User: What surface of the target does this nanobody cover, and what are the starting sequences?

Reply: It covers a mostly helical face of an MmcQ/YjbR family DNA-binding protein from Bacillaceae, where hydrophobic side chains lie among polar and charged ones. All structures and binding outcomes here come from computation, not measurement.

Target: MKGLYDKLYENIKEICHRFPMVEEKVNGFGHTSFRVKDKPFVILGGDESNPSLSIKTLKTTQEMLIQQKGYKKSPYIGRHGWTTFPLEKMDWKAVEDYLLEAYFRTAPKNVIKKMQMNRN

Starting nanobody: QVQLVESGGGLVQAGGSLRLSCAASESLSSFYYMGWFRQAPGPEREFVATIFWRSGKKYYRNSVKGRFTISRDNAKNTVYLQMNNMKPEDTAVYYCAAISLLSNGDIPEATYWGQGTQVTVSS

Residues are numbered sequentially along each chain, without an antibody numbering scheme. Every mutation is in the binder, and each design is compared with its parent, the best design up to that point.

User: What does Tyr33Arg do in CDR1?

Reply: Predicted affinity is much lower, so the starting design remains the parent. Tyr33 hydrogen-bonds to target Thr60 and Thr61, including the backbone of Thr61. Arginine still bonds to both threonines but loses the backbone bond. A flexible, charged chain may be a poor substitute for a rigid ring against this uncharged spot.

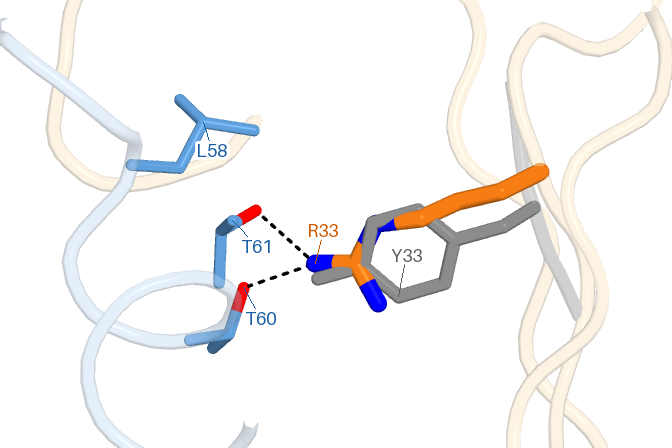
Tyr33Arg beside target Thr60 and Thr61, with the old side chain in gray, the new one in orange and target residues in blue. In every panel, a dashed line is a polar contact in that particular model; the text counts only contacts that most of the models share.

User: And Glu109Tyr, in CDR3?

Reply: Computed binding goes up, and this design becomes the parent. Glutamate packs only against target Leu58, whereas tyrosine also reaches target Phe104 and Arg105. A ring plausibly suits these hydrophobic side chains and the arginine's stem better than a carboxylate does. Framework contacts with target Thr60 and Gln67 also appear, while CDR2 loses some with target Glu96 and Asp97.

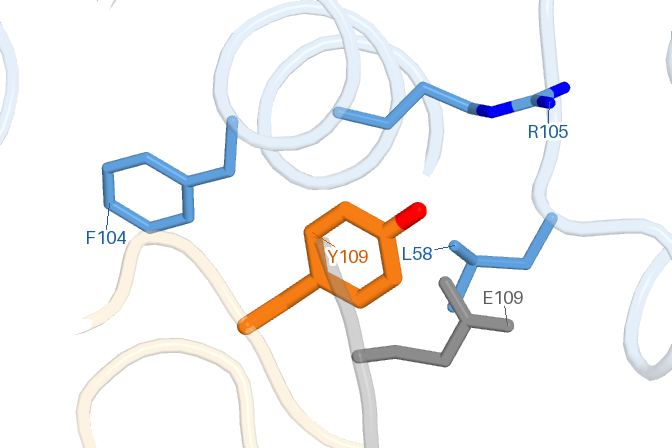
Glu109Tyr with target Leu58, Phe104 and Arg105.

User: What about Tyr32Trp and Tyr33Leu in CDR1, with Tyr59Leu in CDR2?

Reply: Predicted binding is essentially unchanged, and the parent stays. Trp32 adds packing against target Leu100 but gives up a hydrogen bond to the backbone of target Asp97. Leu33 cannot hydrogen-bond to the threonines, while Leu59 keeps the packing on target Met64 and Gln68 and adds Leu65. Gains and losses may cancel, but their separate effects are unresolved.

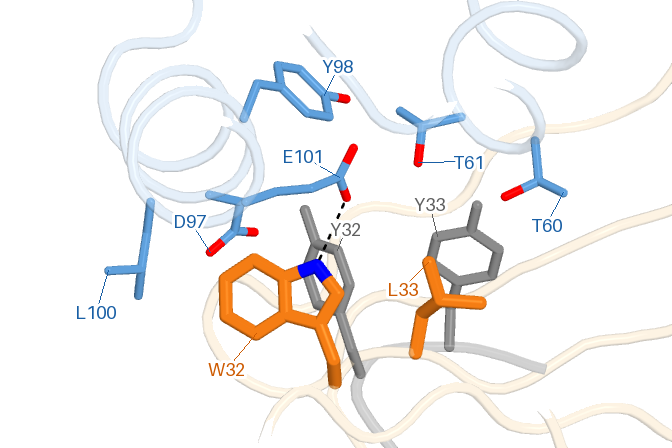
Tyr32Trp and Tyr33Leu near target Thr60, Thr61, Asp97, Leu100 and Glu101.

User: How does Tyr32His fare alongside the CDR3 mutations Pro108Asn and Thr111Glu?

Reply: The combination is expected to help, and all three carry forward. His32 preserves the tyrosine's packing and hydrogen bonds with target Asp97 and Glu101. Where Pro108 only packs against target Ile112, asparagine also packs on target Phe104 and uses its amide to bond to the backbone of target Phe104 and Ala107. Glu111 hydrogen-bonds to target Thr60, whereas Thr111 has no stable contact. The new bonds are a plausible explanation, though no single mutation can be credited.

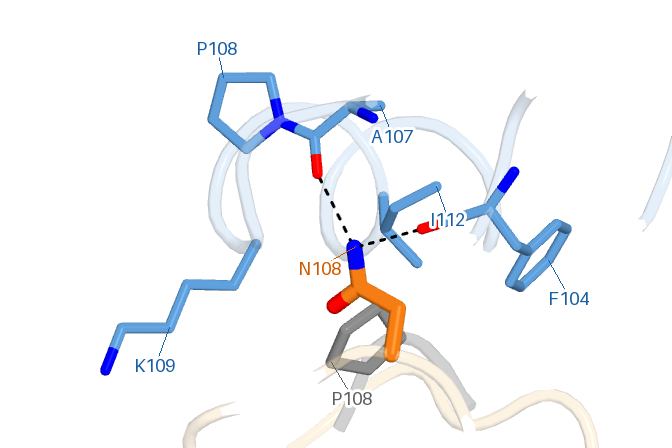
Pro108Asn with target Phe104, Ala107 and Ile112.

User: What happens with Ser103Val and Asp106Pro, both in CDR3?

Reply: Computed binding holds about level, so neither is kept. Valine trades the serine's hydrogen bond and packing with target Gln116 for packing on target Ile112 and Lys113. Asp106 only grazes target Lys109 in this parent, and proline makes no lasting contact.

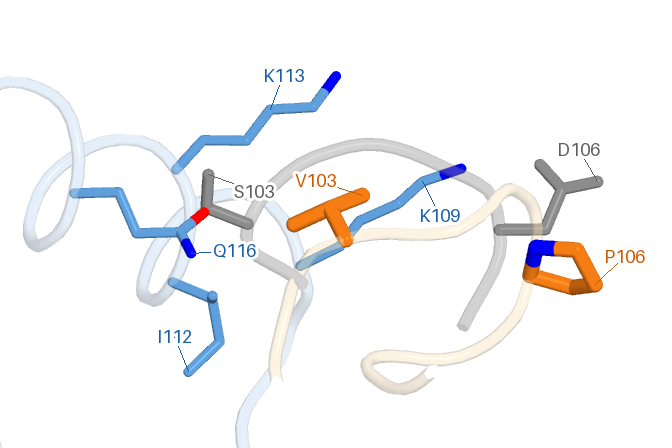
Ser103Val and Asp106Pro near target Lys109, Ile112, Lys113 and Gln116.

User: And Asp106Pro alone?

Reply: Predicted affinity is about the same, and the parent stays. Proline, like aspartate, just brushes target Lys109. The backbone of binder Ser103 and Gly105 gains hydrogen bonds to that lysine, while Ser103 lets go of target Gln116. Taken with the previous design, this suggests that the valine also makes little net difference.

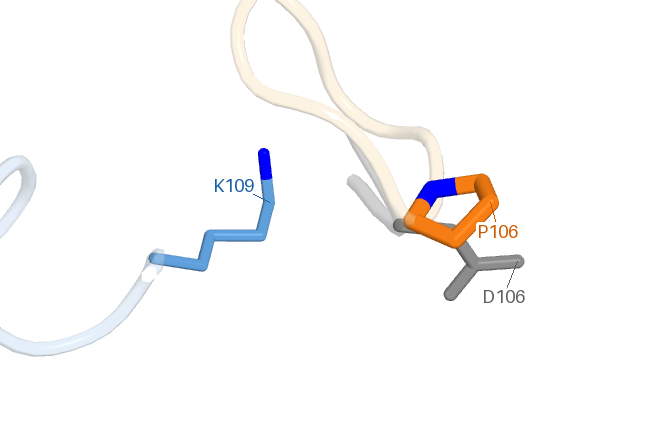
Asp106Pro beside target Lys109.

User: What comes of pairing Tyr59Ser with Ser103Thr?

Reply: Predicted binding is improved, making this the new parent. Thr103 loses the serine's hydrogen bond to target Gln116 but packs against target Phe104, Ile112 and Gln116, perhaps helped by its extra methyl group. Ser59 gives up the tyrosine's packing on target Met64 and Gln68 and its bond to target Tyr98. Framework contacts with target Gln67 and Gln68 rearrange, with binder Phe47 and Arg61 engaging as Tyr60 and Asn62 let go. Either mutation, or both, could account for the gain.

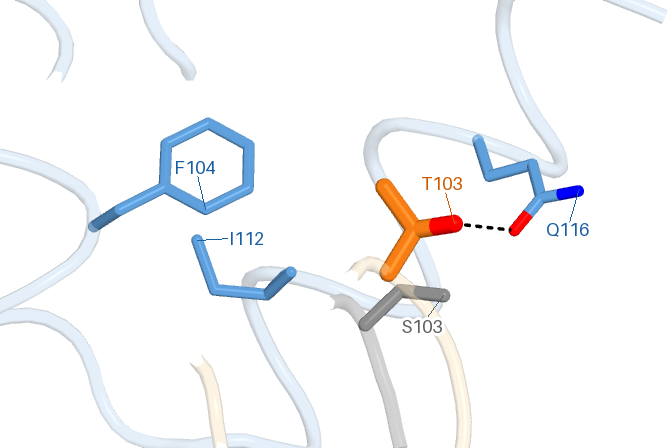
Ser103Thr with target Phe104, Ile112 and Gln116.

User: How does Tyr33His compare?

Reply: It is expected to hurt a great deal, and it is dropped. The parent's tyrosine hydrogen-bonds to target Thr61, but histidine only skims target Thr60, Thr61 and Glu101. Binder Glu111 also loses its bond to target Thr60. The shorter ring probably cannot reach as far as the tyrosine hydroxyl.

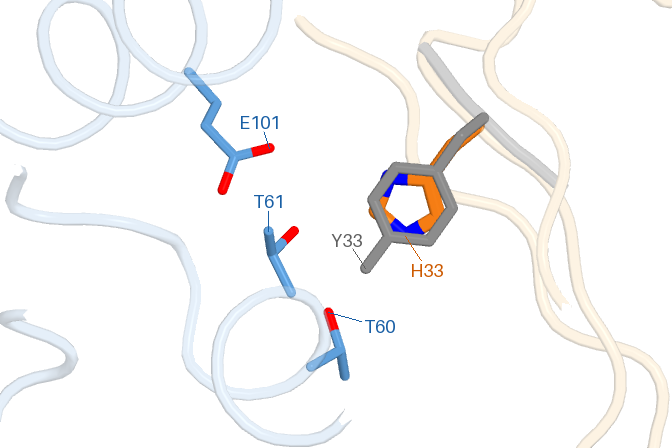
Tyr33His near target Thr60, Thr61 and Glu101.

User: What does Phe52Ile do in CDR2?

Reply: Computed binding goes down, so phenylalanine stays. Its ring packs against target Met64, Asp97 and Tyr98, while isoleucine misses the methionine. Binder His32 also loses its bond to the backbone of target Asp97. The smaller, branched side chain seems to fill this space less well.

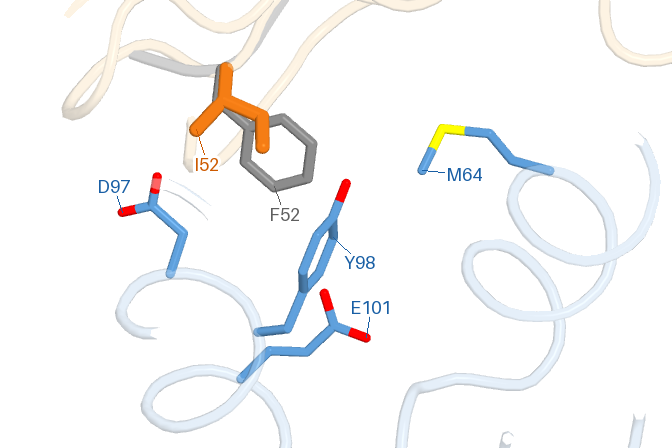
Phe52Ile with target Met64, Asp97 and Tyr98.

User: And Phe52Tyr together with Ile99Phe and Leu101Tyr in CDR3?

Reply: Predicted binding is sharply reduced, and the parent is retained. In the parent, Phe52 sits against target Met64, Asp97 and Tyr98, Ile99 lightly touches target Leu58, and Leu101 packs on target Leu100, Glu101 and Phe104. The mutant cannot be placed reliably on the target, so its contacts are unknown. All three side chains grow, which makes crowding conceivable, but none can be singled out.

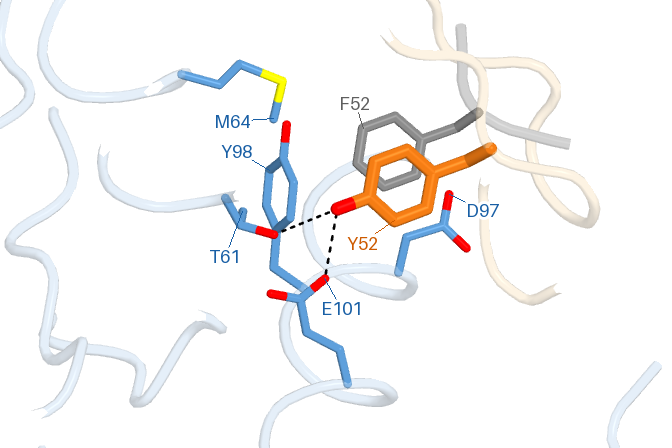
Phe52Tyr near target Thr61, Met64, Asp97 and Tyr98.

User: What is the effect of Asn104Asp in CDR3?

Reply: Computed binding hardly moves, and the mutation is not kept. Asparagine has only glancing contact with target Lys113 and Gln116, and aspartate only with Lys113. The added negative charge forms no salt bridge with the lysine.

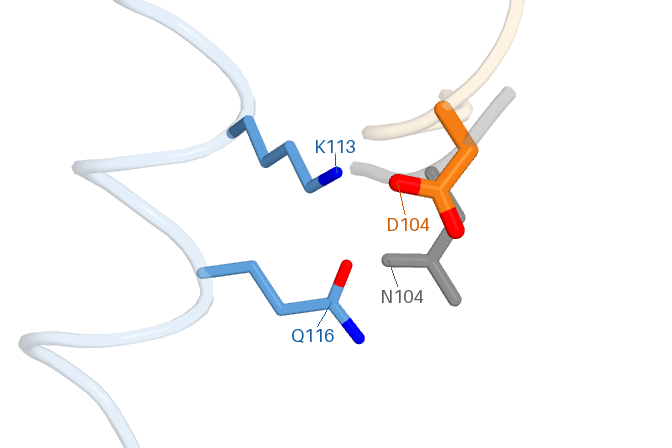
Asn104Asp near target Lys113 and Gln116.

User: How about Thr50Asn in CDR2?

Reply: Predicted binding is about unchanged, leaving the parent in place. Both side chains pack on target Met64, and the amide finds no hydrogen bond with the target. Binder Phe52 loses its contact with that methionine, while binder Lys57 gains packing on target Asp91.

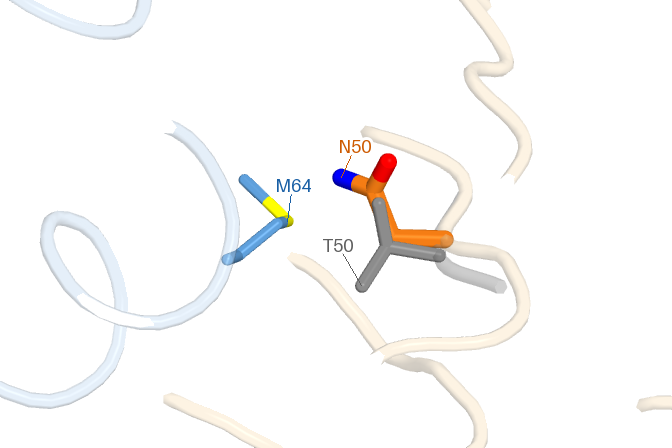
Thr50Asn beside target Met64.

User: What does Asp106Ser do?

Reply: It is expected to make little difference, so aspartate stays. Either residue makes only marginal contact with target Lys109. As with proline, removing the charge has no clear cost, suggesting that this position contributes little.

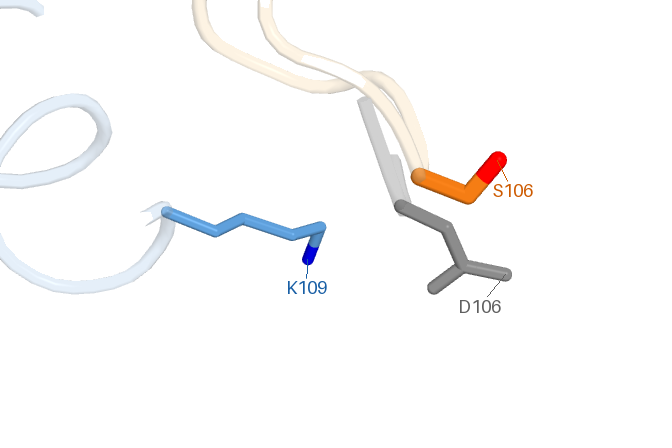
Asp106Ser beside target Lys109.

User: What about Phe52Trp and Ser55Ala in CDR2, plus Tyr109His?

Reply: Predicted affinity is lower, and none of them carries forward. Trp52 keeps the phenylalanine's contacts and adds target Thr61. Ala55 still packs on target Lys93 but, lacking the serine hydroxyl, bonds to target Asp97 through its backbone. His109 holds target Leu58 but loses Arg105. The missing hydroxyl, the smaller ring at 109 or the tryptophan's bulk could each contribute.

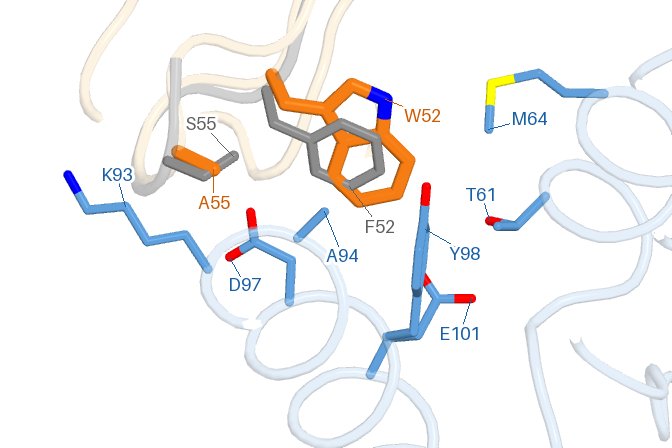
Phe52Trp and Ser55Ala with target Thr61, Met64, Lys93, Asp97 and Tyr98.

User: And Tyr33Leu by itself?

Reply: This mutation is expected to hurt, so tyrosine stays. Leucine replaces the hydrogen bond to target Thr61 with a faint touch, and binder His32 loses its bond to the backbone of target Asp97. The earlier design containing Leu33 comes out level, so its other mutations or its different parent may mask the cost.

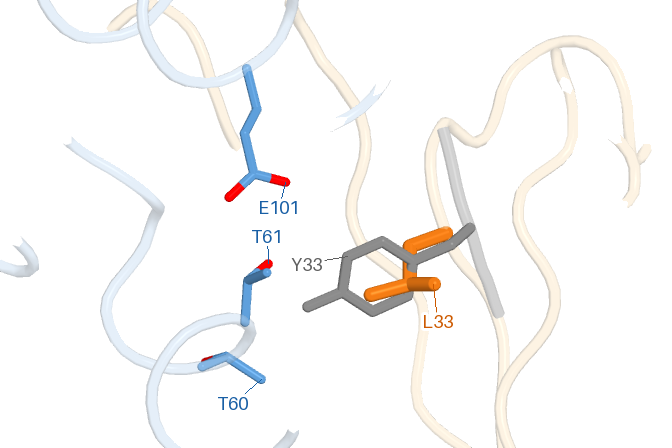
Tyr33Leu near target Thr60, Thr61 and Glu101.

User: What happens with Arg54Leu in CDR2?

Reply: Computed binding goes down, and the parent stands. Arginine packs against and forms salt bridges with target Glu96 and Asp97, and it hydrogen-bonds to the backbone of target Lys93. Leucine merely grazes target Asp97 and Leu100. This acidic patch appears to favor a long, positively charged partner.

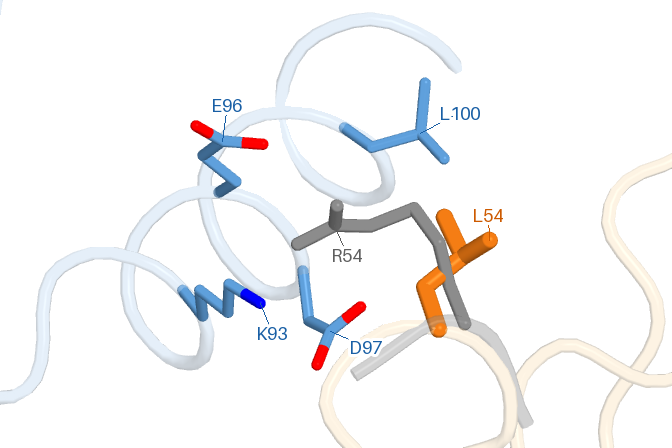
Arg54Leu with target Lys93, Glu96, Asp97 and Leu100.

User: Which design is best overall?

Reply: It is the one carrying Tyr32His, Tyr59Ser, Ser103Thr, Pro108Asn, Glu109Tyr and Thr111Glu. Its predicted affinity is much higher than the starting design's, and its interface is modelled with confidence.

Final nanobody: QVQLVESGGGLVQAGGSLRLSCAASESLSSFHYMGWFRQAPGPEREFVATIFWRSGKKSYRNSVKGRFTISRDNAKNTVYLQMNNMKPEDTAVYYCAAISLLTNGDINYAEYWGQGTQVTVSS

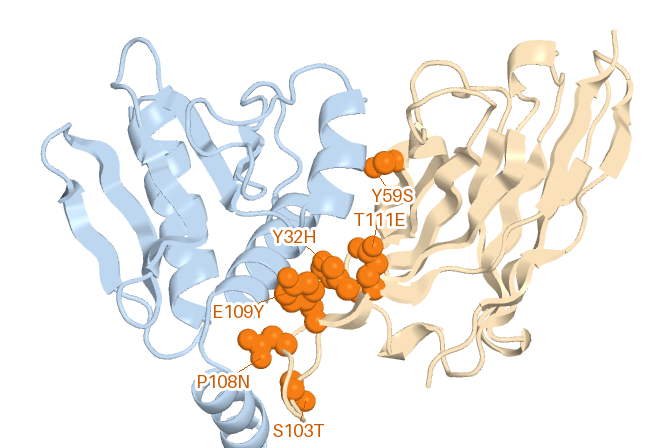
The whole final complex, with the target in pale blue, the binder in pale orange and side chains that differ from the start as orange spheres.

User: So what does this target want from a binder?

Reply: The predictions favor tyrosine at binder position 33, reaching target Thr61, and phenylalanine at 52, against target Met64, Asp97 and Tyr98. They also favor arginine at 54 for target Glu96 and Asp97, and tyrosine at 109 over target Leu58 and Arg105.

Around target Phe104, the best design packs Leu101, Thr103 and Asn108, the last also bonding to the target backbone. Its His32 bonds to target Asp97 and Glu101, and its Glu111 to target Thr60. The support for these residues, and for a small side chain at 59, comes only from combined mutations. Binder positions 50, 104 and 106 tolerate the substitutions tried, with no predicted gain.

The predictions argue against arginine, histidine or leucine at 33, isoleucine at 52 and leucine at 54. They also disfavor enlarging 52, 99 and 101 together, and combining Trp52 with Ala55 and His109.